# Designing a nanobody against a salivary secreted peptide from Tephritidae

Target sequence: MKVIVQVCMLLALGTITYSTSSTWGVQNATDYLLINKKVTYPAVGNVVQTFYFDIPESYQSNNKVISAIYLRDQFQNSSGPINTLLTGGPGWTYASIQMRTQAGFGLNVTFAVYGR

Starting nanobody, numbered sequentially along its chain: EVQLVESGGRLVRTGGSLRLSCAASGFTISRYGMGWFRQAPGKEREVVAAITNRFGITWHADFVKGRFTISRDNAKNTVYLQMNSLKPEDTAVYYCAALSSKVVDNEASYKYWGQGTQVTVSS

Here is the predicted structure of the unmutated complex.
Amino acid sequence: MKVIVQVCMLLALGTITYSTSSTWGVQNATDYLLINKKVTYPAVGNVVQTFYFDIPESYQSNNKVISAIYLRDQFQNSSGPINTLLTGGPGWTYASIQMRTQAGFGLNVTFAVYGR
Amino acid sequence: EVQLVESGGRLVRTGGSLRLSCAASGFTISRYGMGWFRQAPGKEREVVAAITNRFGITWHADFVKGRFTISRDNAKNTVYLQMNSLKPEDTAVYYCAALSSKVVDNEASYKYWGQGTQVTVSS
Repeated sequence: MKVIVQVCMLLALGTITYSTSSTWGVQNATDYLLINKKVTYPAVGNVVQTFYFDIPESYQSNNKVISAIYLRDQFQNSSGPINTLLTGGPGWTYASIQMRTQAGFGLNVTFAVYGR
Repeated sequence: EVQLVESGGRLVRTGGSLRLSCAASGFTISRYGMGWFRQAPGKEREVVAAITNRFGITWHADFVKGRFTISRDNAKNTVYLQMNSLKPEDTAVYYCAALSSKVVDNEASYKYWGQGTQVTVSS
């Protein structure tokens, strides 16, 4: 009859995270920081938005091999995007990442990209 | 003068196929993502598909996924929409547009618009 109490304690210990951050790859000690960028877009009504972040960005080039990509969601209430690495990434000199926002929320993320 | 001109819209039967073209002039599409929108009578214009400029990554709305394919030919300064397995619900005016930001499914992210081409799908 005390199963309910144990479930409540487990839920308290498993606090819901307030961010949807993603990491791809493994950084090496000798890597360069290739990109350190903040990306912010406002919410548009109660609508999902699909955002693409490309490495390198338009009109840029990159010849360094990516080792790690850190996408850090800055929202604190589990309102961050769903993130998908579509092409490239660790082991490549390029990447394209899709970020799909939650409805009614914009985007507030930082990117840190390492490589050599 | 910047222009986008859609073509290829016509009457087709349910289950049929159609390819729309959008020829650009006055600017080079290789510097822009591109998208296709549609507007049925009495409805809001909605995004159908988009393609990014750098890596040509395609995005398709769920209601057309698996049936429609966006593509581009930068040498011809033209974007395409291949429409397969057409349904009466696909009846609309189809517009192409040039993407001015990184958000592909928000109409406010597009700045150059065509005049539209009518697609009608009969039973």

Every structure and outcome here is a computed prediction, and nothing has been measured in a laboratory.

## 1. Arg54Leu and Thr58Val

In the binder's CDR2, Arg54 hydrogen-bonds to the backbone of target Gln60, while Thr58 only grazes target Tyr52. What happens when both become hydrophobic?

The pair is predicted to destabilize the complex greatly, and no reliable pose emerges. Leucine's side chain cannot donate a hydrogen bond, which may explain the loss, although Thr58Val could contribute.

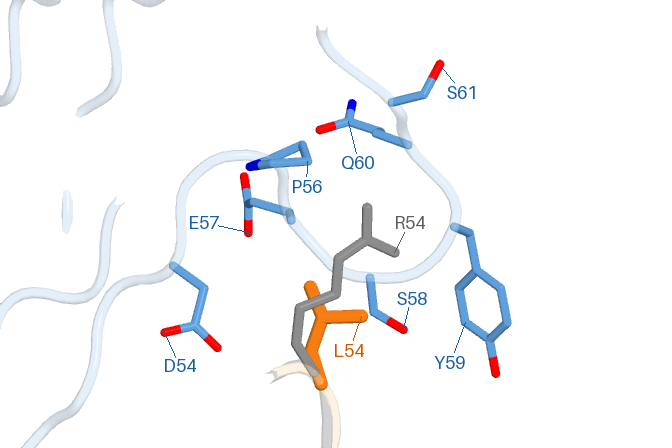
Arg54Leu is shown near target Gln60, with the old side chain gray, the new one orange and target residues blue. The close-ups each come from a single predicted structure, whose polar contacts are dashed; some don't hold up in repeat predictions, and the text doesn't count them.

## 2. Val104Ile

Val104, in the binder's CDR3, pairs its backbone with that of target Thr50 and rests against target Thr50 and Tyr52. What does one more carbon do?

It is predicted to destabilize the complex, leaving the binder's placement uncertain. Backbone pairing probably holds this residue so close to the target strand that a larger side chain fits poorly.

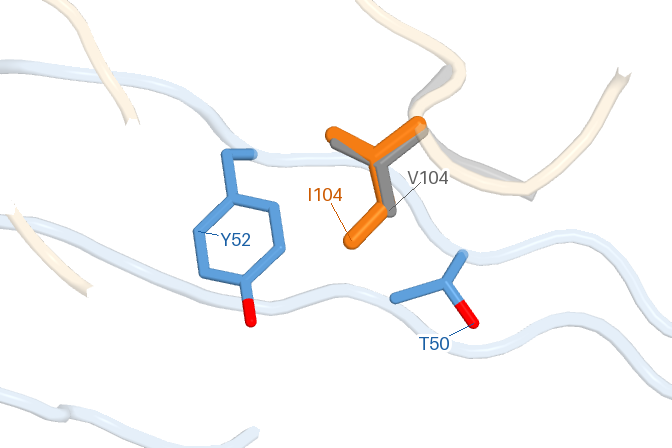
Val104Ile is shown with target Thr50 and Tyr52.

## 3. Arg31Ser and Arg54Phe

Binder Arg31, in CDR1, lies against target Tyr59, and binder Arg54 bonds to the backbone of target Gln60. How does a variant without either arginine fare?

Strong destabilization is predicted, with no dependable pose. Both variants that remove Arg54 fare badly, suggesting that its polar side chain matters, but neither changes it alone.

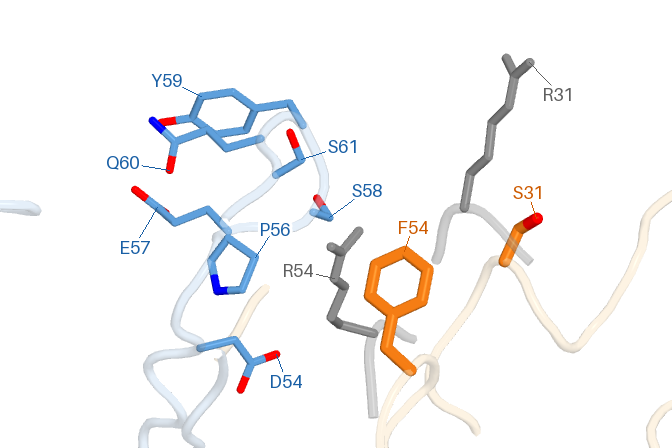
Arg54Phe and Arg31Ser are shown with target residues including Tyr59 and Gln60.

## 4. Val103Pro

Binder Val103, in CDR3, sits against target Tyr41, Gln49 and Phe51. What follows if it becomes proline?

This mutation is predicted to stabilize the complex greatly, and the variant replaces the starting design as the running best. Pro103 touches the same residues. Binder Arg54 gains a hydrogen bond to the backbone of target Pro56, while binder Trp59 loses its packing with target Tyr52. Binder Lys102 now meets target Tyr41 but gives up its backbone pairing with Tyr52 and its salt bridge to Glu57.

These exchanges do not clearly explain the gain. Proline restricts the backbone, so it may hold CDR3 in a shape that suits the target strand.

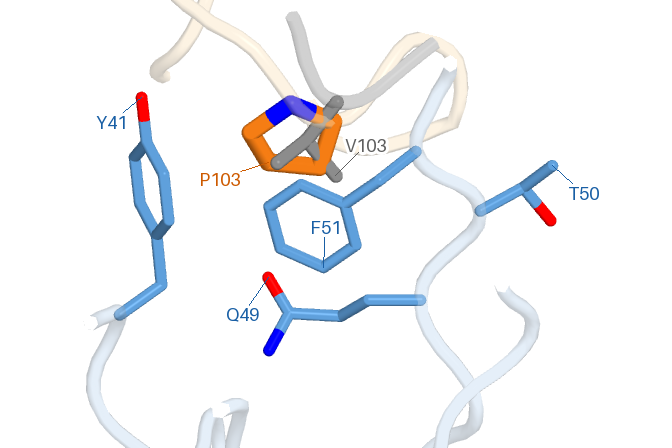
Val103Pro is shown with target Tyr41, Gln49, Thr50 and Phe51.

## 5. Lys102Arg and Pro103Leu

Binder Lys102 and Pro103 both contact target Tyr41 and Phe51, and the proline also reaches Gln49. What do larger side chains do here?

Together they are predicted to destabilize the complex. Arg102 packs against target Val39 and Phe53, pairs with the Tyr52 backbone and forms a salt bridge with Glu57, but approaches the positive Lys37. Leu103 keeps target Gln49 and Phe51 and loses Tyr41. Charge repulsion, a looser loop or both may outweigh the new bonds.

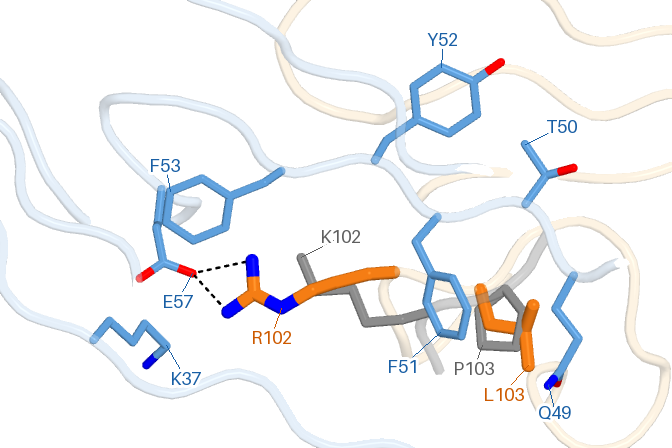
Lys102Arg and Pro103Leu are shown with target residues including Lys37, Phe51 and Glu57.

## 6. Ser100Thr

Ser100, in the binder's CDR3, has no persistent contact with the target. Does an added methyl group matter?

The predicted stability is essentially unchanged, and the running best keeps serine. Thr100 also makes no lasting contact, which probably explains the tolerance.

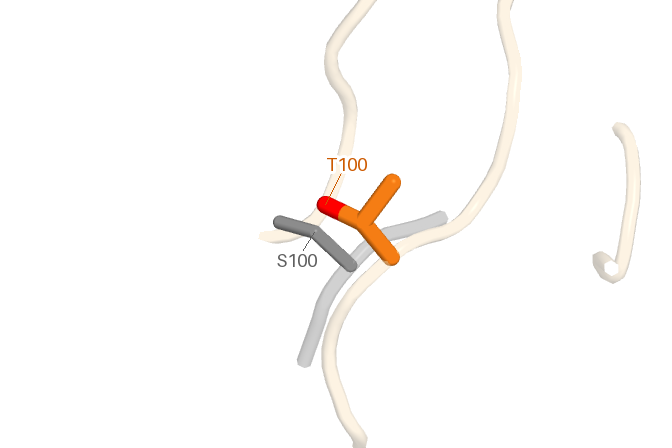
Ser100Thr is shown with no target residue near enough to draw.

## 7. Asp105Val and Asn106His

In CDR3, binder Asp105 contacts target Gln49 and Thr50, hydrogen-bonding to both the backbone and side chain of Thr50. Binder Asn106 only brushes target Val44 and Gln49. What comes of replacing both?

The complex is predicted to be much less stable, and its arrangement is uncertain. Valine cannot reproduce aspartate's side-chain hydrogen bonds, a likely cause, though the histidine's effect cannot be separated.

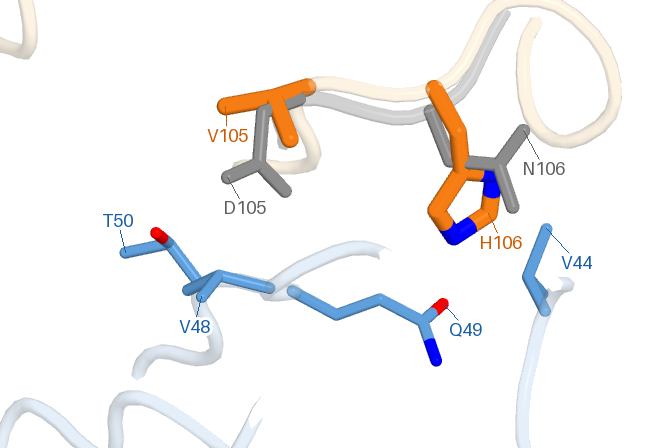
Asp105Val and Asn106His are laid onto the earlier pose beside target Val44, Gln49 and Thr50.

## 8. Asp105Gln

Binder Asp105 hydrogen-bonds to target Thr50 through a short, charged side chain. How does the longer, neutral glutamine compare?

On its own, this mutation is predicted to destabilize the complex severely, and no trustworthy pose remains. Polarity alone seems insufficient: Thr50 probably needs a carboxylate, an acceptor at aspartate's reach, or both.

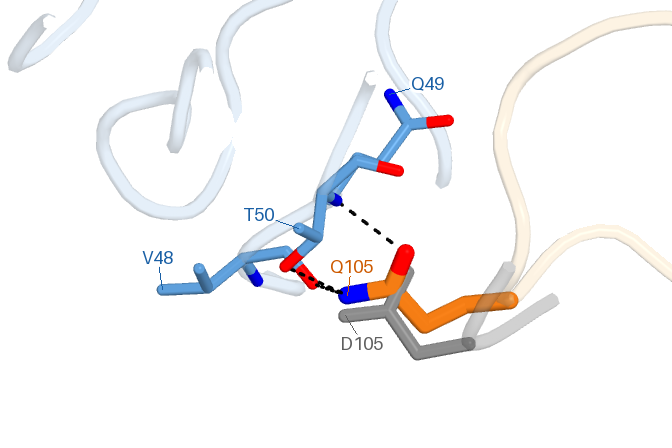
Asp105Gln is shown with target Val48, Gln49 and Thr50.

## 9. Arg31Asp and Lys102Asn

In the running best, binder Arg31 has no lasting target contact, while Lys102 leans on target Tyr41 and Phe51. What is the effect of replacing both positive residues?

The variant is predicted to stabilize the complex, so both mutations join Pro103 in the running best. Asn102 keeps target Phe51 and hydrogen-bonds to the Tyr52 backbone. Asp31 finds no steady partner, and binder Arg54 loses its bond to target Pro56.

A short amide may suit the strand better than lysine does. Asp31 could also help through overall charge, so neither mutation earns sole credit.

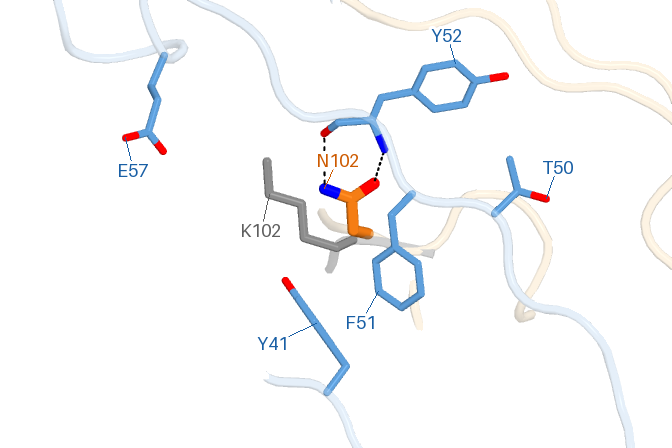
Lys102Asn is shown with target residues including Tyr41, Phe51 and Tyr52.

## 10. Pro103Ala

Binder Pro103 now lies along target Gln49, Thr50 and Phe51. What happens when its ring gives way to a methyl group?

A large destabilization is predicted. Ala103 touches only Phe51. Binder Asn102 loses that same target residue, and binder Trp59 loses a hydrogen bond to target Thr50, although binder Arg54 regains its bond to target Pro56. The ring appears both to supply packing and to position its neighbours.

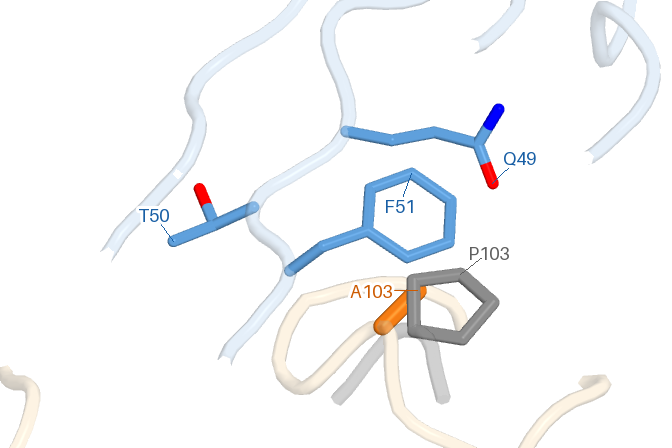
Pro103Ala is shown with target Gln49, Thr50 and Phe51.

## 11. Asp105Lys

Binder Asp105 accepts hydrogen bonds from target Thr50. What does reversing its charge do?

Lysine is predicted to destabilize the complex greatly, with no well-defined pose. Its long side chain ends in a donor, so it probably cannot stand in for a short acceptor.

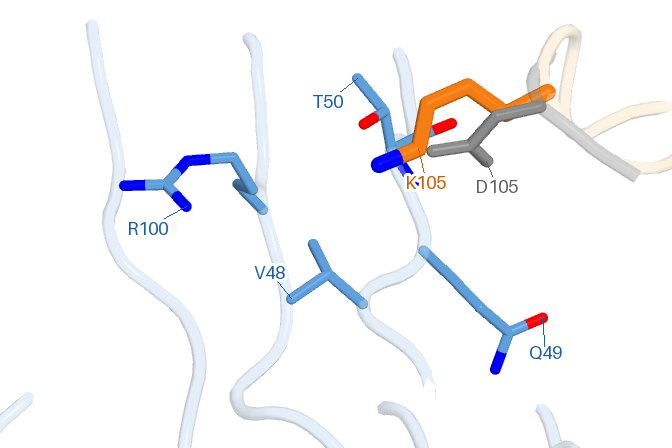
Asp105Lys is laid onto the earlier pose near target Gln49, Thr50 and Arg100.

## 12. Asn102Leu

Binder Asn102 touches target Phe51 and bonds to the backbone of target Tyr52. How does a nonpolar residue of similar size fare?

The prediction is a sharply destabilized complex whose contacts cannot be read reliably. Leucine might suit the phenyl ring, but it offers the strand's backbone no polar side-chain partner, which may be the greater need.

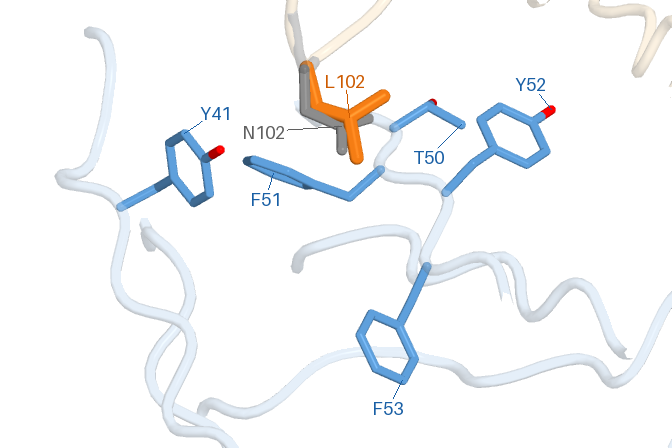
Asn102Leu is laid onto the earlier pose near target Phe51 and Tyr52.

## 13. Pro103Phe and Asp105Gln

Binder Pro103 covers target Gln49 through Phe51, and binder Asp105 bonds to target Thr50. What results from combining an aromatic ring at 103 with glutamine at 105?

This combination is predicted to destabilize the complex heavily, and no clear pose forms. Asp105Gln was very damaging alone and may suffice here, so phenylalanine's own effect is unknown.

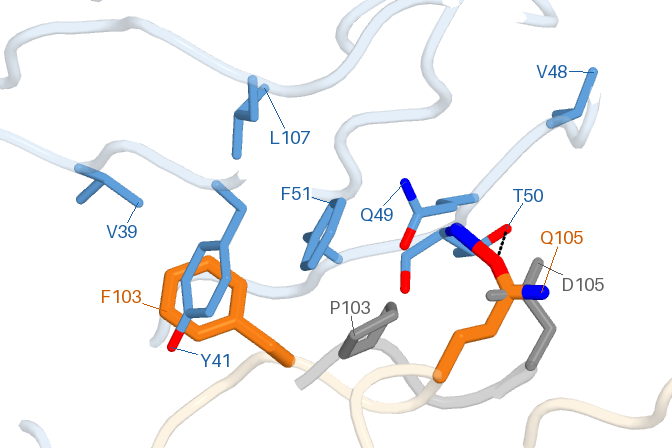
Pro103Phe and Asp105Gln are shown with target residues including Tyr41, Thr50 and Phe51.

## 14. Asn102Lys and Pro103Asn

Binder Asn102 contacts target Phe51 and the Tyr52 backbone, next to Pro103 on target Gln49 through Phe51. What if lysine returns and asparagine moves one place along?

The variant is predicted to destabilize the complex greatly. Lys102 pairs with the backbone of target Tyr52, touches Phe53 and forms a salt bridge with Glu57. Asn103 hydrogen-bonds to target Gln49 and touches Phe51, while binder Arg54 adds contacts with target Pro56 and Ser58. These new bonds do not account for the result; the loss of proline's rigidity may.

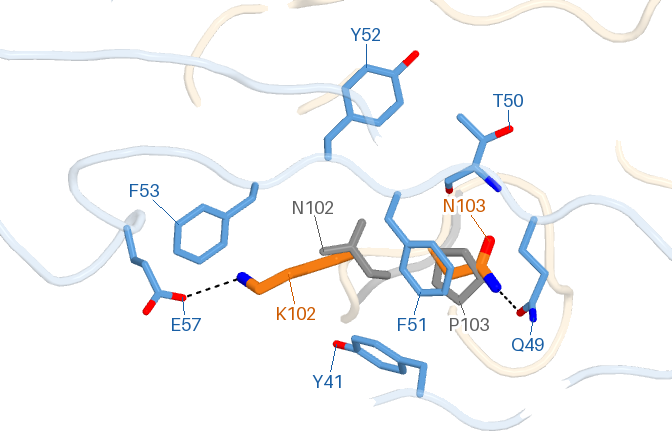
Asn102Lys and Pro103Asn are shown with target residues including Gln49, Tyr52 and Glu57.

## 15. Phe55Pro

Phe55, in the binder's CDR2, rests on target Asp54, Tyr94 and Ser96. What does proline do in this loop?

Here it is predicted to destabilize the complex strongly. Pro55 makes no sustained contact. Binder Arg54 gains a salt bridge to target Asp54 and a bond to the Pro56 backbone, but loses its bond to Gln60. The missing aromatic surface is a likely cause, and proline may also reshape the loop.

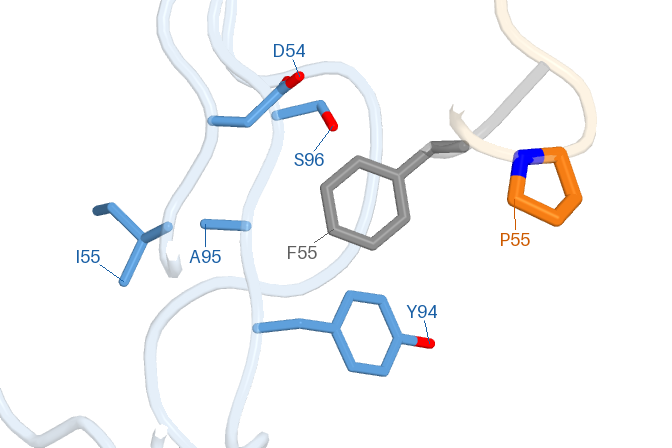
Phe55Pro is shown with target residues including Asp54, Tyr94 and Ser96.

## 16. Asp105Trp and Asn106Tyr

Binder Asp105 bonds to target Thr50, while binder Asn106 skims target Val44 and Gln49. How do two large aromatic residues compare?

They are predicted to destabilize the complex severely, leaving no credible pose. Their bulk may crowd the strand, but loss of the carboxylate is common to every variant at 105 and is the simpler explanation.

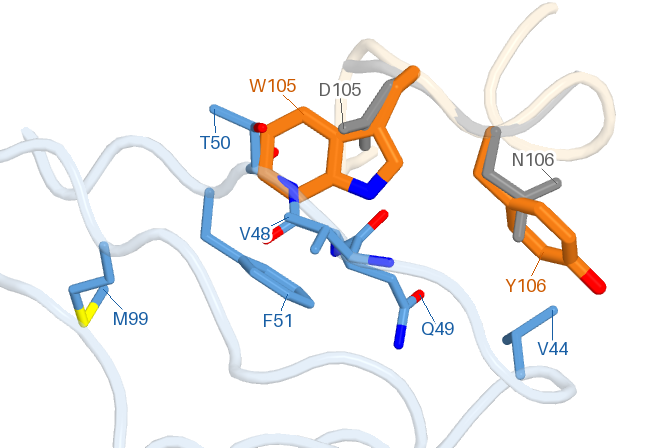
Asp105Trp and Asn106Tyr are laid onto the earlier pose near target Val44, Gln49 and Thr50.

## What this target wants from a binder

The best design overall is variant 9, carrying Arg31Asp, Lys102Asn and Val103Pro. Together these mutations are predicted to stabilize the complex greatly relative to the start.

Final sequence: EVQLVESGGRLVRTGGSLRLSCAASGFTISDYGMGWFRQAPGKEREVVAAITNRFGITWHADFVKGRFTISRDNAKNTVYLQMNSLKPEDTAVYYCAALSSNPVDNEASYKYWGQGTQVTVSS

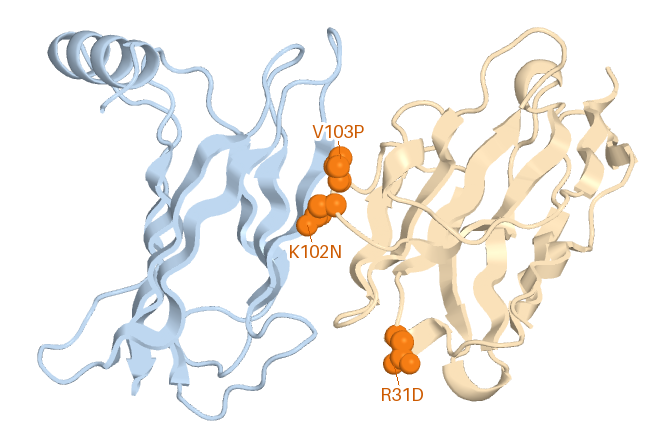
The final complex is shown with the target pale blue, the binder pale orange and the side chains that differ from the start as orange spheres.

The predictions favor a CDR3 fitted closely to the target strand from Gln49 to Tyr52. That means a small polar amide at binder position 102, proline at 103, a compact valine at 104 with its backbone paired to target Thr50, and aspartate at 105 to hydrogen-bond with the same threonine.

In CDR2, they favor aromatic Phe55 against target Asp54, Tyr94 and Ser96, and probably Arg54, which bonds to the target backbone at Glu57 and Gln60. Binder Thr52, Ile57 and Trp59 complete the modelled interface around target Thr50, Tyr52 and Leu86, but remain untested.

The predictions weigh against replacing binder Asp105 or Pro103, enlarging Val104, and placing leucine at 102 or proline at 55. They also caution against trading a well-fitted loop for an extra salt bridge.